# Tuning a nanobody against the CsiE PRD domain

The target is the PRD domain of Escherichia coli stationary phase-inducible protein CsiE: QRDRQLRQSIKRLVNHFRELGNVRFYDEQGLCDQLYTHLAQALNRSLFAIGIDNTLPEEFARLYPRLVRTTRAALAGFESEYGVHLSDEESGLVAVIFGAWLMQENDL

The starting nanobody is: EVQLVESGGGVVQPGGSLRLSCAASGFIFEFHNMHWVRQAPGKGPEWVSSIRPFTGTTLYADSVKGRFTISRDNSKNTLYLQMNSLRPEDTALYYCARTVRRSRRPSNVRRFFEYSSQGTLVTVSS

Folding the sequences together gives this model.
């Protein structure tokens, strides 16, 4: 169904980010769940040409431009699958999610 | 190929200071949690300190809190450990490391670090 398709697309997105960044995620399922929640809404906003008004992604991009670029590159397949181009605001929020999960750590 | 090369070790008196460096290559350094781990003669590896990517949040073992400071310079792909008020029990081979997850059981209490093979030796003696 649509829900299953979106979850598989998000798994591919996360795999692509892992390859591009040469990284591991502590809790990959938790990451996929958070991305599902965000991207389901982002696709709906894109379908209806609804923008988001948030300056956090702009500040994040200035601080962490490689993370934002890597995120945009990883999103290319996802965007092609859905025939959308996520705004800088939307892709920046995806980068914030990836950044938060990159900070997760195994036990010390 | 991932490479981590430590430097800055040496012989110091108790109460002295040293600054360790770790040059990283072969991966996107700024994306990674980075760590210092040490191994004293006849003992197993001991975690010393960690620093998170982005926010730079730091964590320290109780035995080094207040004396050691971990830092990173992402523009130079370099990790640092400033060691002050050194004690004889700080004598060890020091390694920098990045986290590597090998278990599929996230609730399992295991730490997996990727080390260089060399380390840098710190000797604290009178």
């Amino acid at each position: 169904q649509r829900d299953r398709q979106l979850r598989q697309s998000i798994k591919r997105l996360v795999n692509h980010f892992r390859e591009l960044g040469n990284v591991r995620f502590y809790d990959e399922q938790g990451l996929c769940d958070q991305l599902y929640t965000h991207l389901a809404q982002a696709l709906n906003r894109s379908l209806f040409a609804i923008g988001i008004d948030n300056t956090l992604p702009e500040e994040f991009a200035r601080l962490y431009p490689r993370l934002v670029r890597t995120t945009r590159a990883a999103l290319a397949g996802f965007e092609s699958e859905y025939g959308v181009h996520l705004s800088d605001e939307e892709s920046g929020l995806v980068a914030v999610i990836f950044g938060a999960w990159l900070m997760q750590e195994n036990d010390l | 190929e991932v490479q981590l090369v430590e430097s800055g070790g040496g012989v110091v008196q108790p109460g002295g200071s040293l600054r360790l460096s770790c040059a990283a290559s072969g991966f996107i350094f700024e994306f990674h949690n980075m760590h210092w781990v040490r191994q004293a003669p006849g003992k197993g590896p001991e975690w010393v300190s960690s620093i998170r990517p982005f926010t730079g949040t730091t964590l320290y073992a109780d035995s080094v809190k207040g004396r050691f400071t971990i830092s990173r310079d992402n523009s130079k792909n370099t990790l640092y450990l400033q060691m002050n008020s050194l004690r004889p029990e700080d004598t060890a081979l020091y390694y920098c490391a990045r986290t590597v997850r090998r278990s599929r059981r996230p609730s399992n209490v295991r730490r997996f670090f990727e080390y260089s093979s060399q380390g840098t030796l710190v000797t604290v003696s009178s």

The site is mostly helical. Binder Phe31 and Phe54 sit on a hydrophobic surface that includes target Phe17, Val23, Leu67, Leu102 and Met103, bordered by polar target residues such as Asn22, Arg66 and Glu105.

All structures and binding effects here are computed, not measured. Numbering is sequential along each chain, without an antibody scheme. Every swap is in the binder, and each variant is built on and compared with the baseline, the best design so far.

## Variant 1

Val109Pro raises predicted affinity slightly and becomes the baseline. Neither residue makes steady contact with CsiE, and binder Arg52 loses its hydrogen bond to the target Met103 backbone. Proline may stiffen the CDR3 loop, but the contacts do not explain the gain.

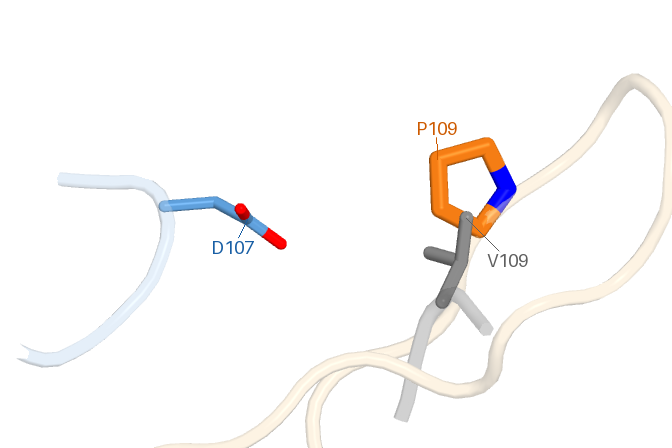
Val109Pro near target Asp107, with the old side chain gray, the new one orange and the target blue. Dashes in these pictures mark polar contacts in a single prediction; some don't hold up in repeat predictions, and the text doesn't count them.

## Variant 2

His32Phe + Pro53Leu + Val100His + Ser103Ala is predicted to bind more tightly, and all four swaps carry forward. Binder Leu53 reaches target Leu102, Met103 and Asn106, where proline met only Met103. Binder Phe32 stays against target Val23 but gives up histidine's hydrogen bond to the target Asn22 backbone. The other two positions hardly engage. Broader hydrophobic coverage is a plausible cause, though no swap is isolated.

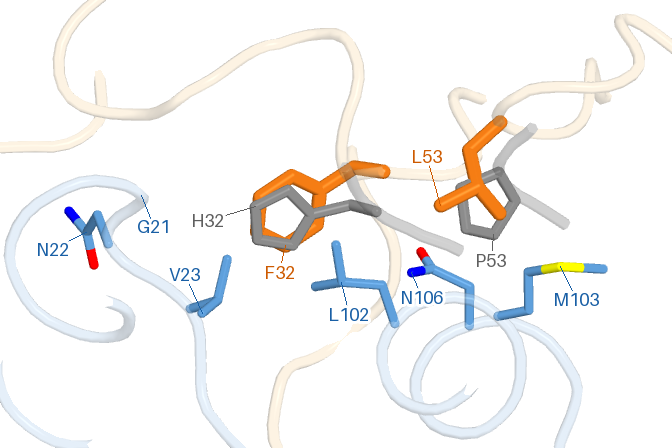
His32Phe and Pro53Leu with target Asn22, Val23, Leu102, Met103 and Asn106.

## Variant 3

With Gly26His + Phe31Met + Arg101Trp + Arg111Phe, predicted affinity falls sharply. No reliable complex emerges, so only the old contacts offer clues. In the baseline, binder Phe31 nestles among target Phe17, Gly21, Val23, Leu67, Thr70 and Leu102. Flexible methionine may fill that space less well, but the other swaps could share the blame.

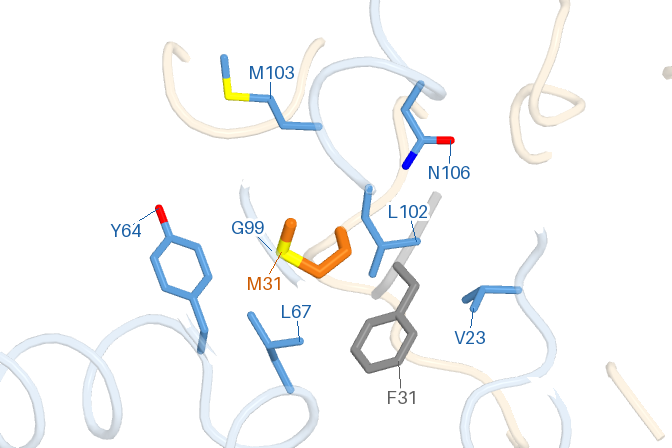
Phe31Met with target Val23, Leu67, Leu102 and their neighbors.

## Variant 4

Phe27Asn + Asn33Leu + Arg104Met is a far poorer predicted binder and cannot be placed confidently on CsiE. In the baseline, binder Phe27 rests on target Asn22, and binder Asn33 hydrogen-bonds with target Asn106. Losing an aromatic ring at one spot and a polar amide at the other could disturb both contacts.

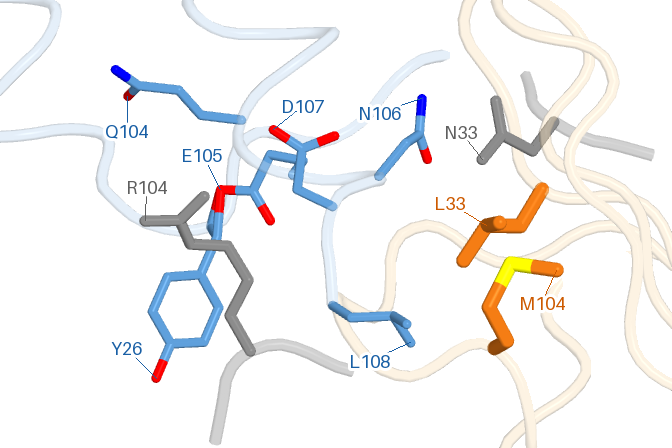
Asn33Leu and Arg104Met with target Tyr26 and Gln104 through Leu108.

## Variant 5

Phe32His + Leu53Pro + Ala103Ser is predicted to bind more weakly. The pose shifts, and binder Pro53 again touches only target Met103. Binder His32 regains its hydrogen bond to target Asn22, and binder Ser103 forms one with target Arg24, yet these do not compensate. This partial reversal suggests that at least one of the three replaced residues matters to variant 2's gain.

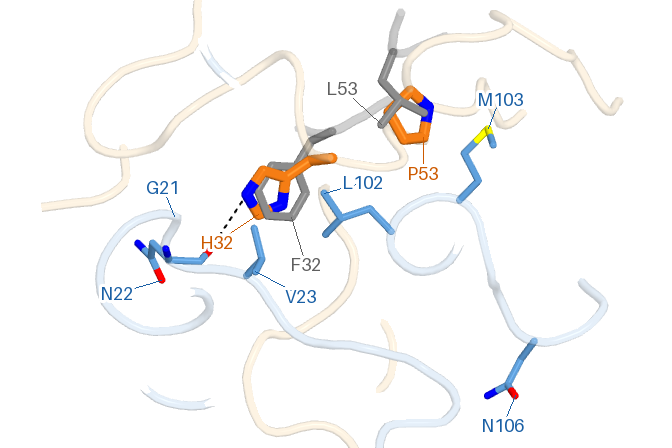
Phe32His and Leu53Pro with target Asn22, Val23, Leu102, Met103 and Asn106.

## Variant 6

Gly26Arg + Arg52Asp + Arg101Glu + Arg111Met causes a large fall in predicted affinity, leaving no trustworthy pose. Binder Arg52 forms a salt bridge with target Asp107 in the baseline, so aspartate could turn attraction into repulsion. Replacing binder Gly26 might also upset its backbone hydrogen bond to target Asn22.

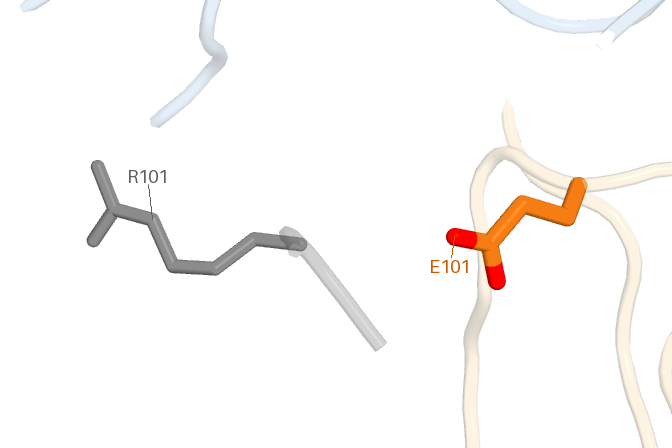
Arg101Glu, with the old binder overlaid on the new pose and no target residue close enough to draw.

## Variant 7

Ile28Val + Glu30Asp + Arg101Gly is a better predicted binder and takes over as the baseline. The shorter binder Asp30 forms a salt bridge with target Arg66, which also gains hydrogen bonds from binder Asn74 and Asn77. Binder Val28 covers less surface than isoleucine but keeps the backbone hydrogen bond with target Gly21. Removing binder Arg101 takes a positive charge away from target Arg24. Better charge matching may explain the combined gain.

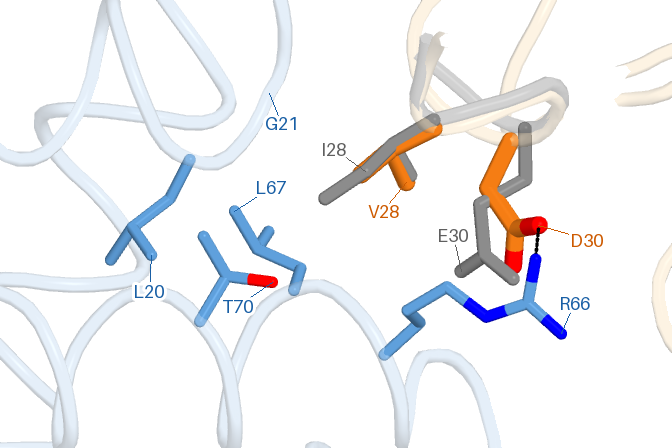
Ile28Val and Glu30Asp with target Leu20, Gly21, Arg66, Leu67 and Thr70.

## Variant 8

Arg105Leu leaves predicted affinity about the same and is not kept. Arginine has no steady partner, and leucine only grazes target Leu108. Binder Arg52 and His100 gain contacts while binder Phe31 and Asn33 lose backbone hydrogen bonds to target Asn106, perhaps an even trade.

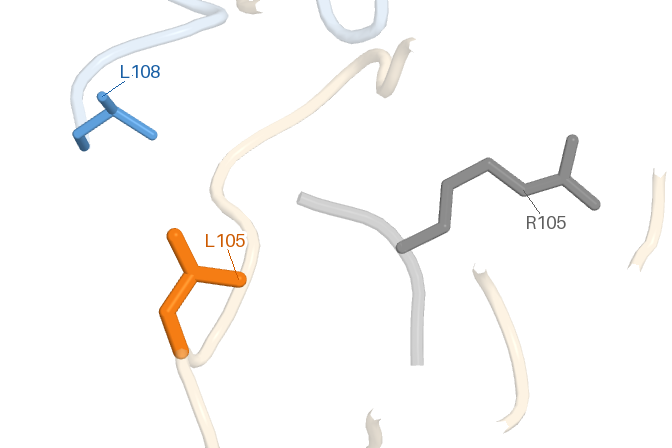
Arg105Leu near target Leu108, with the old binder overlaid on the new pose.

## Variant 9

Asp30Glu + Arg102Pro + Ala103Ser lowers predicted affinity. Binder Glu30 hydrogen-bonds to the backbone of target Arg66 and Leu67, but the salt bridge is gone. Binder Pro102 now leans on target Tyr26, and binder Ser103 on target Asp107. The lost charge pair may outweigh those additions.

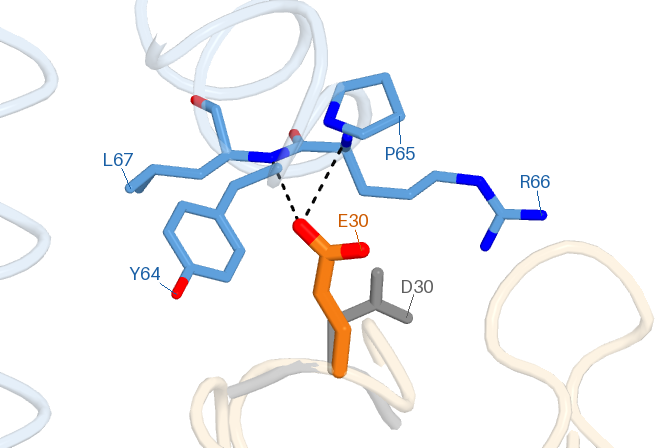
Asp30Glu with target Tyr64, Pro65, Arg66 and Leu67.

## Variant 10

Arg105Ser + Pro109Ile + Arg111Lys + Glu114Asp is predicted to bind about as well as the baseline, which stays. None of the replaced residues has a steady target contact. Binder Asp114 gains a salt bridge with target Arg24, possibly offset by lost hydrogen bonds to target Gly21 and Asn106.

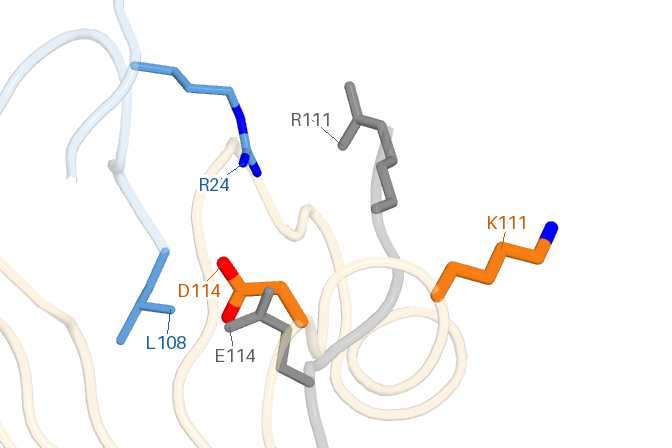
Glu114Asp and Arg111Lys with target Arg24 and Leu108.

## Variant 11

Asp30Glu + Phe32His + Ala103Ser + Glu114Asp gives a poorer predicted binder. Binder Glu30 touches target Arg66 without a salt bridge. Binder His32 adds hydrogen bonds to the backbone of target Gly21 and Asn22, and binder Ser103 adds one with target Asp107. Such bonds replace bonds to water, so their net benefit may be small.

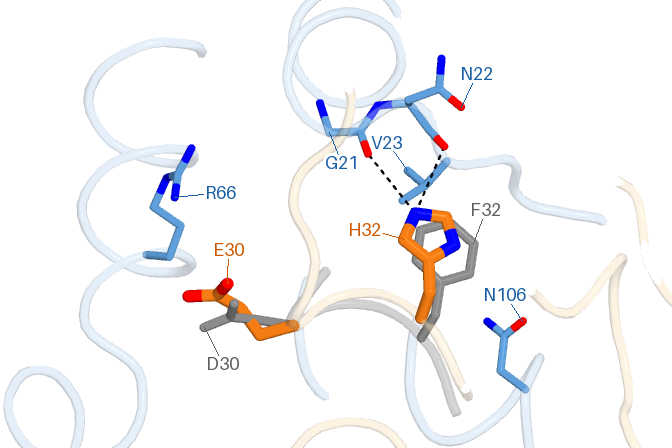
Phe32His and Asp30Glu with target Gly21, Asn22, Val23, Arg66 and Asn106.

## Variant 12

Val28His + Phe54Trp + Arg102Asp is predicted to bind far more weakly, and its placement is uncertain. In the baseline, binder Phe54 fits among target Tyr64, Leu67, Gly99, Leu102 and Met103. Tryptophan may be too bulky there, and binder His28 may crowd target Gly21 and Arg66.

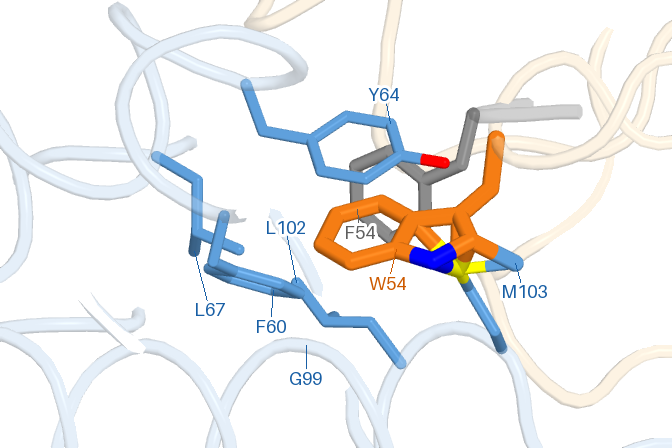
Phe54Trp with target Phe60, Tyr64, Leu67, Gly99, Leu102 and Met103.

## Variant 13

With Asp30Glu + Asn33Thr + Gly101Arg + Ala103Gly, predicted affinity holds level, and the baseline stands. This time binder Glu30 keeps the salt bridge to target Arg66, suggesting that the pairing matters more than which acid supplies it. Binder Thr33 still contacts target Asn106. Binder Arg101 pairs with target Glu105, so arginine here need not be a liability.

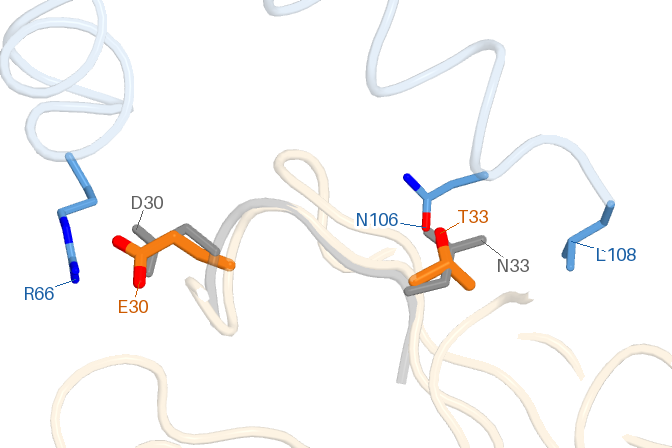
Asn33Thr and Asp30Glu with target Arg66, Asn106 and Leu108.

## Variant 14

His35Thr + Phe54Thr + Arg105Tyr + Arg111Tyr sends predicted affinity steeply down. Binder Thr54 retains target Tyr64 and Met103 but no longer reaches Leu67, Gly99 or Leu102. The other swapped positions have little target contact before or after, making an underfilled hydrophobic patch the likeliest, though unproven, cause.

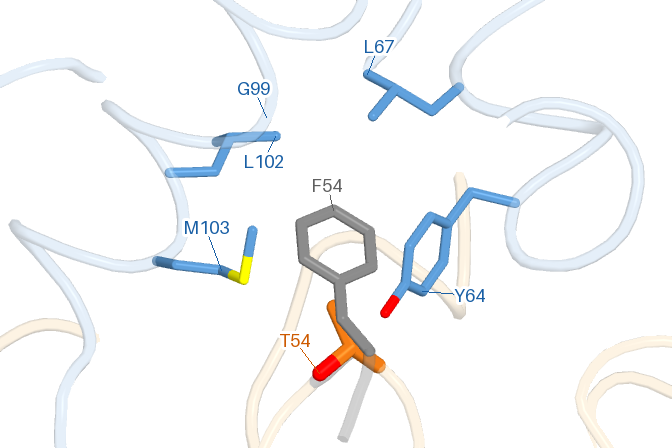
Phe54Thr with target Tyr64, Leu67, Gly99, Leu102 and Met103.

## Variant 15

Glu114Asp alone makes no real difference to predicted affinity and is dropped. Neither acid contacts CsiE steadily, so the salt bridge of variant 10 does not recur. Binder Arg52 gains contacts while some to target Asn106 disappear, much as in variant 8.

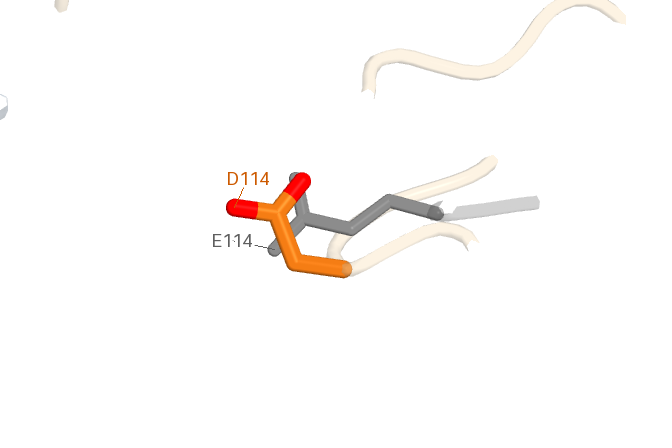
Glu114Asp, with no target residue close enough to draw.

## Variant 16

Gly101Asn is predicted to bind more weakly. Glycine only brushes target Glu105, whereas asparagine lies against target Arg24 and hydrogen-bonds through its backbone to target Tyr26. Nearby loop residues gain bonds too. Some contacts with target Asn106 are lost, but neutral variants lose them as well, so the contacts leave this decline unexplained.

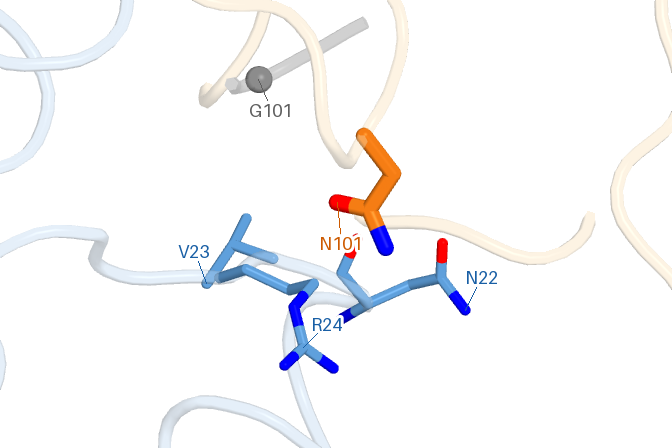
Gly101Asn near target Asn22, Val23 and Arg24, with the old binder overlaid on the new pose.

## Variant 17

For Val28Ile + Asp30Glu + Ala103Ser, predicted affinity falls. Binder Ile28 loses valine's hold on target Gly21, binder Glu30 lacks the salt bridge to target Arg66, and binder Phe32 comes off target Val23. Binder Ser103 scarcely meets CsiE, yet every variant restoring it fares worse, so it remains a suspect too.

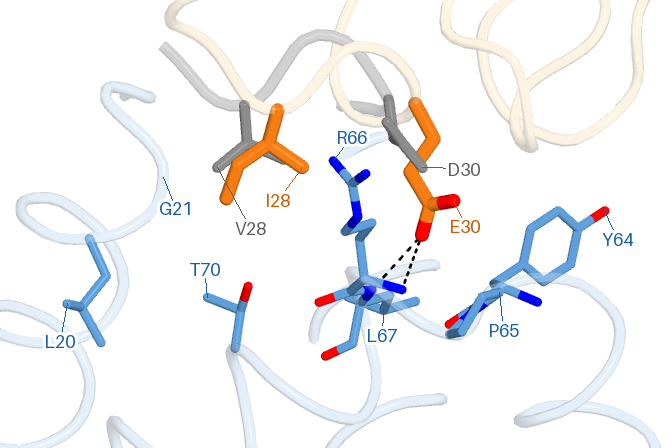
Asp30Glu and Val28Ile with target Gly21, Tyr64, Arg66, Leu67 and their neighbors.

## What this target wants

The best design is variant 7, carrying Ile28Val + Glu30Asp + His32Phe + Pro53Leu + Val100His + Arg101Gly + Ser103Ala + Val109Pro. It is predicted to bind far more tightly than the start, with moderate confidence in the modelled interface.

Its sequence is: EVQLVESGGGVVQPGGSLRLSCAASGFVFDFFNMHWVRQAPGKGPEWVSSIRLFTGTTLYADSVKGRFTISRDNSKNTLYLQMNSLRPEDTALYYCARTHGRARRPSNPRRFFEYSSQGTLVTVSS

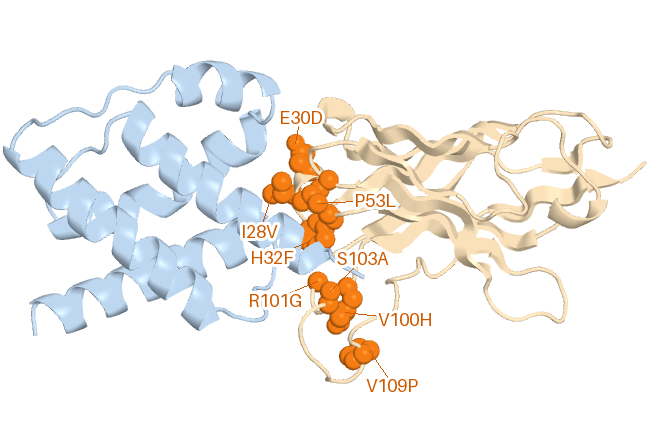
The final complex, with the target pale blue, the binder pale orange and side chains that differ from the start as orange spheres.

The predictions favor a hydrophobic center built on binder Phe31 and Phe54, both touching target Leu67 and Leu102. Binder Phe32 and Leu53 extend it over target Val23 and Met103.

At the rim, they favor an acid at binder position 30 that pairs with target Arg66, which glutamate does only sometimes. Binder Gly26 and Val28 supply backbone hydrogen bonds to target Asn22 and Gly21. A small polar residue at binder position 33 suits target Asn106. In CDR3, glycine is preferred to asparagine at 101, while 105 and 114 tolerate the single swaps tried.

The predictions argue against resizing the central phenylalanines, reversing the charge at binder position 52, or trading hydrophobic coverage for extra hydrogen bonds. Those warnings come from grouped swaps, so each remains an inference.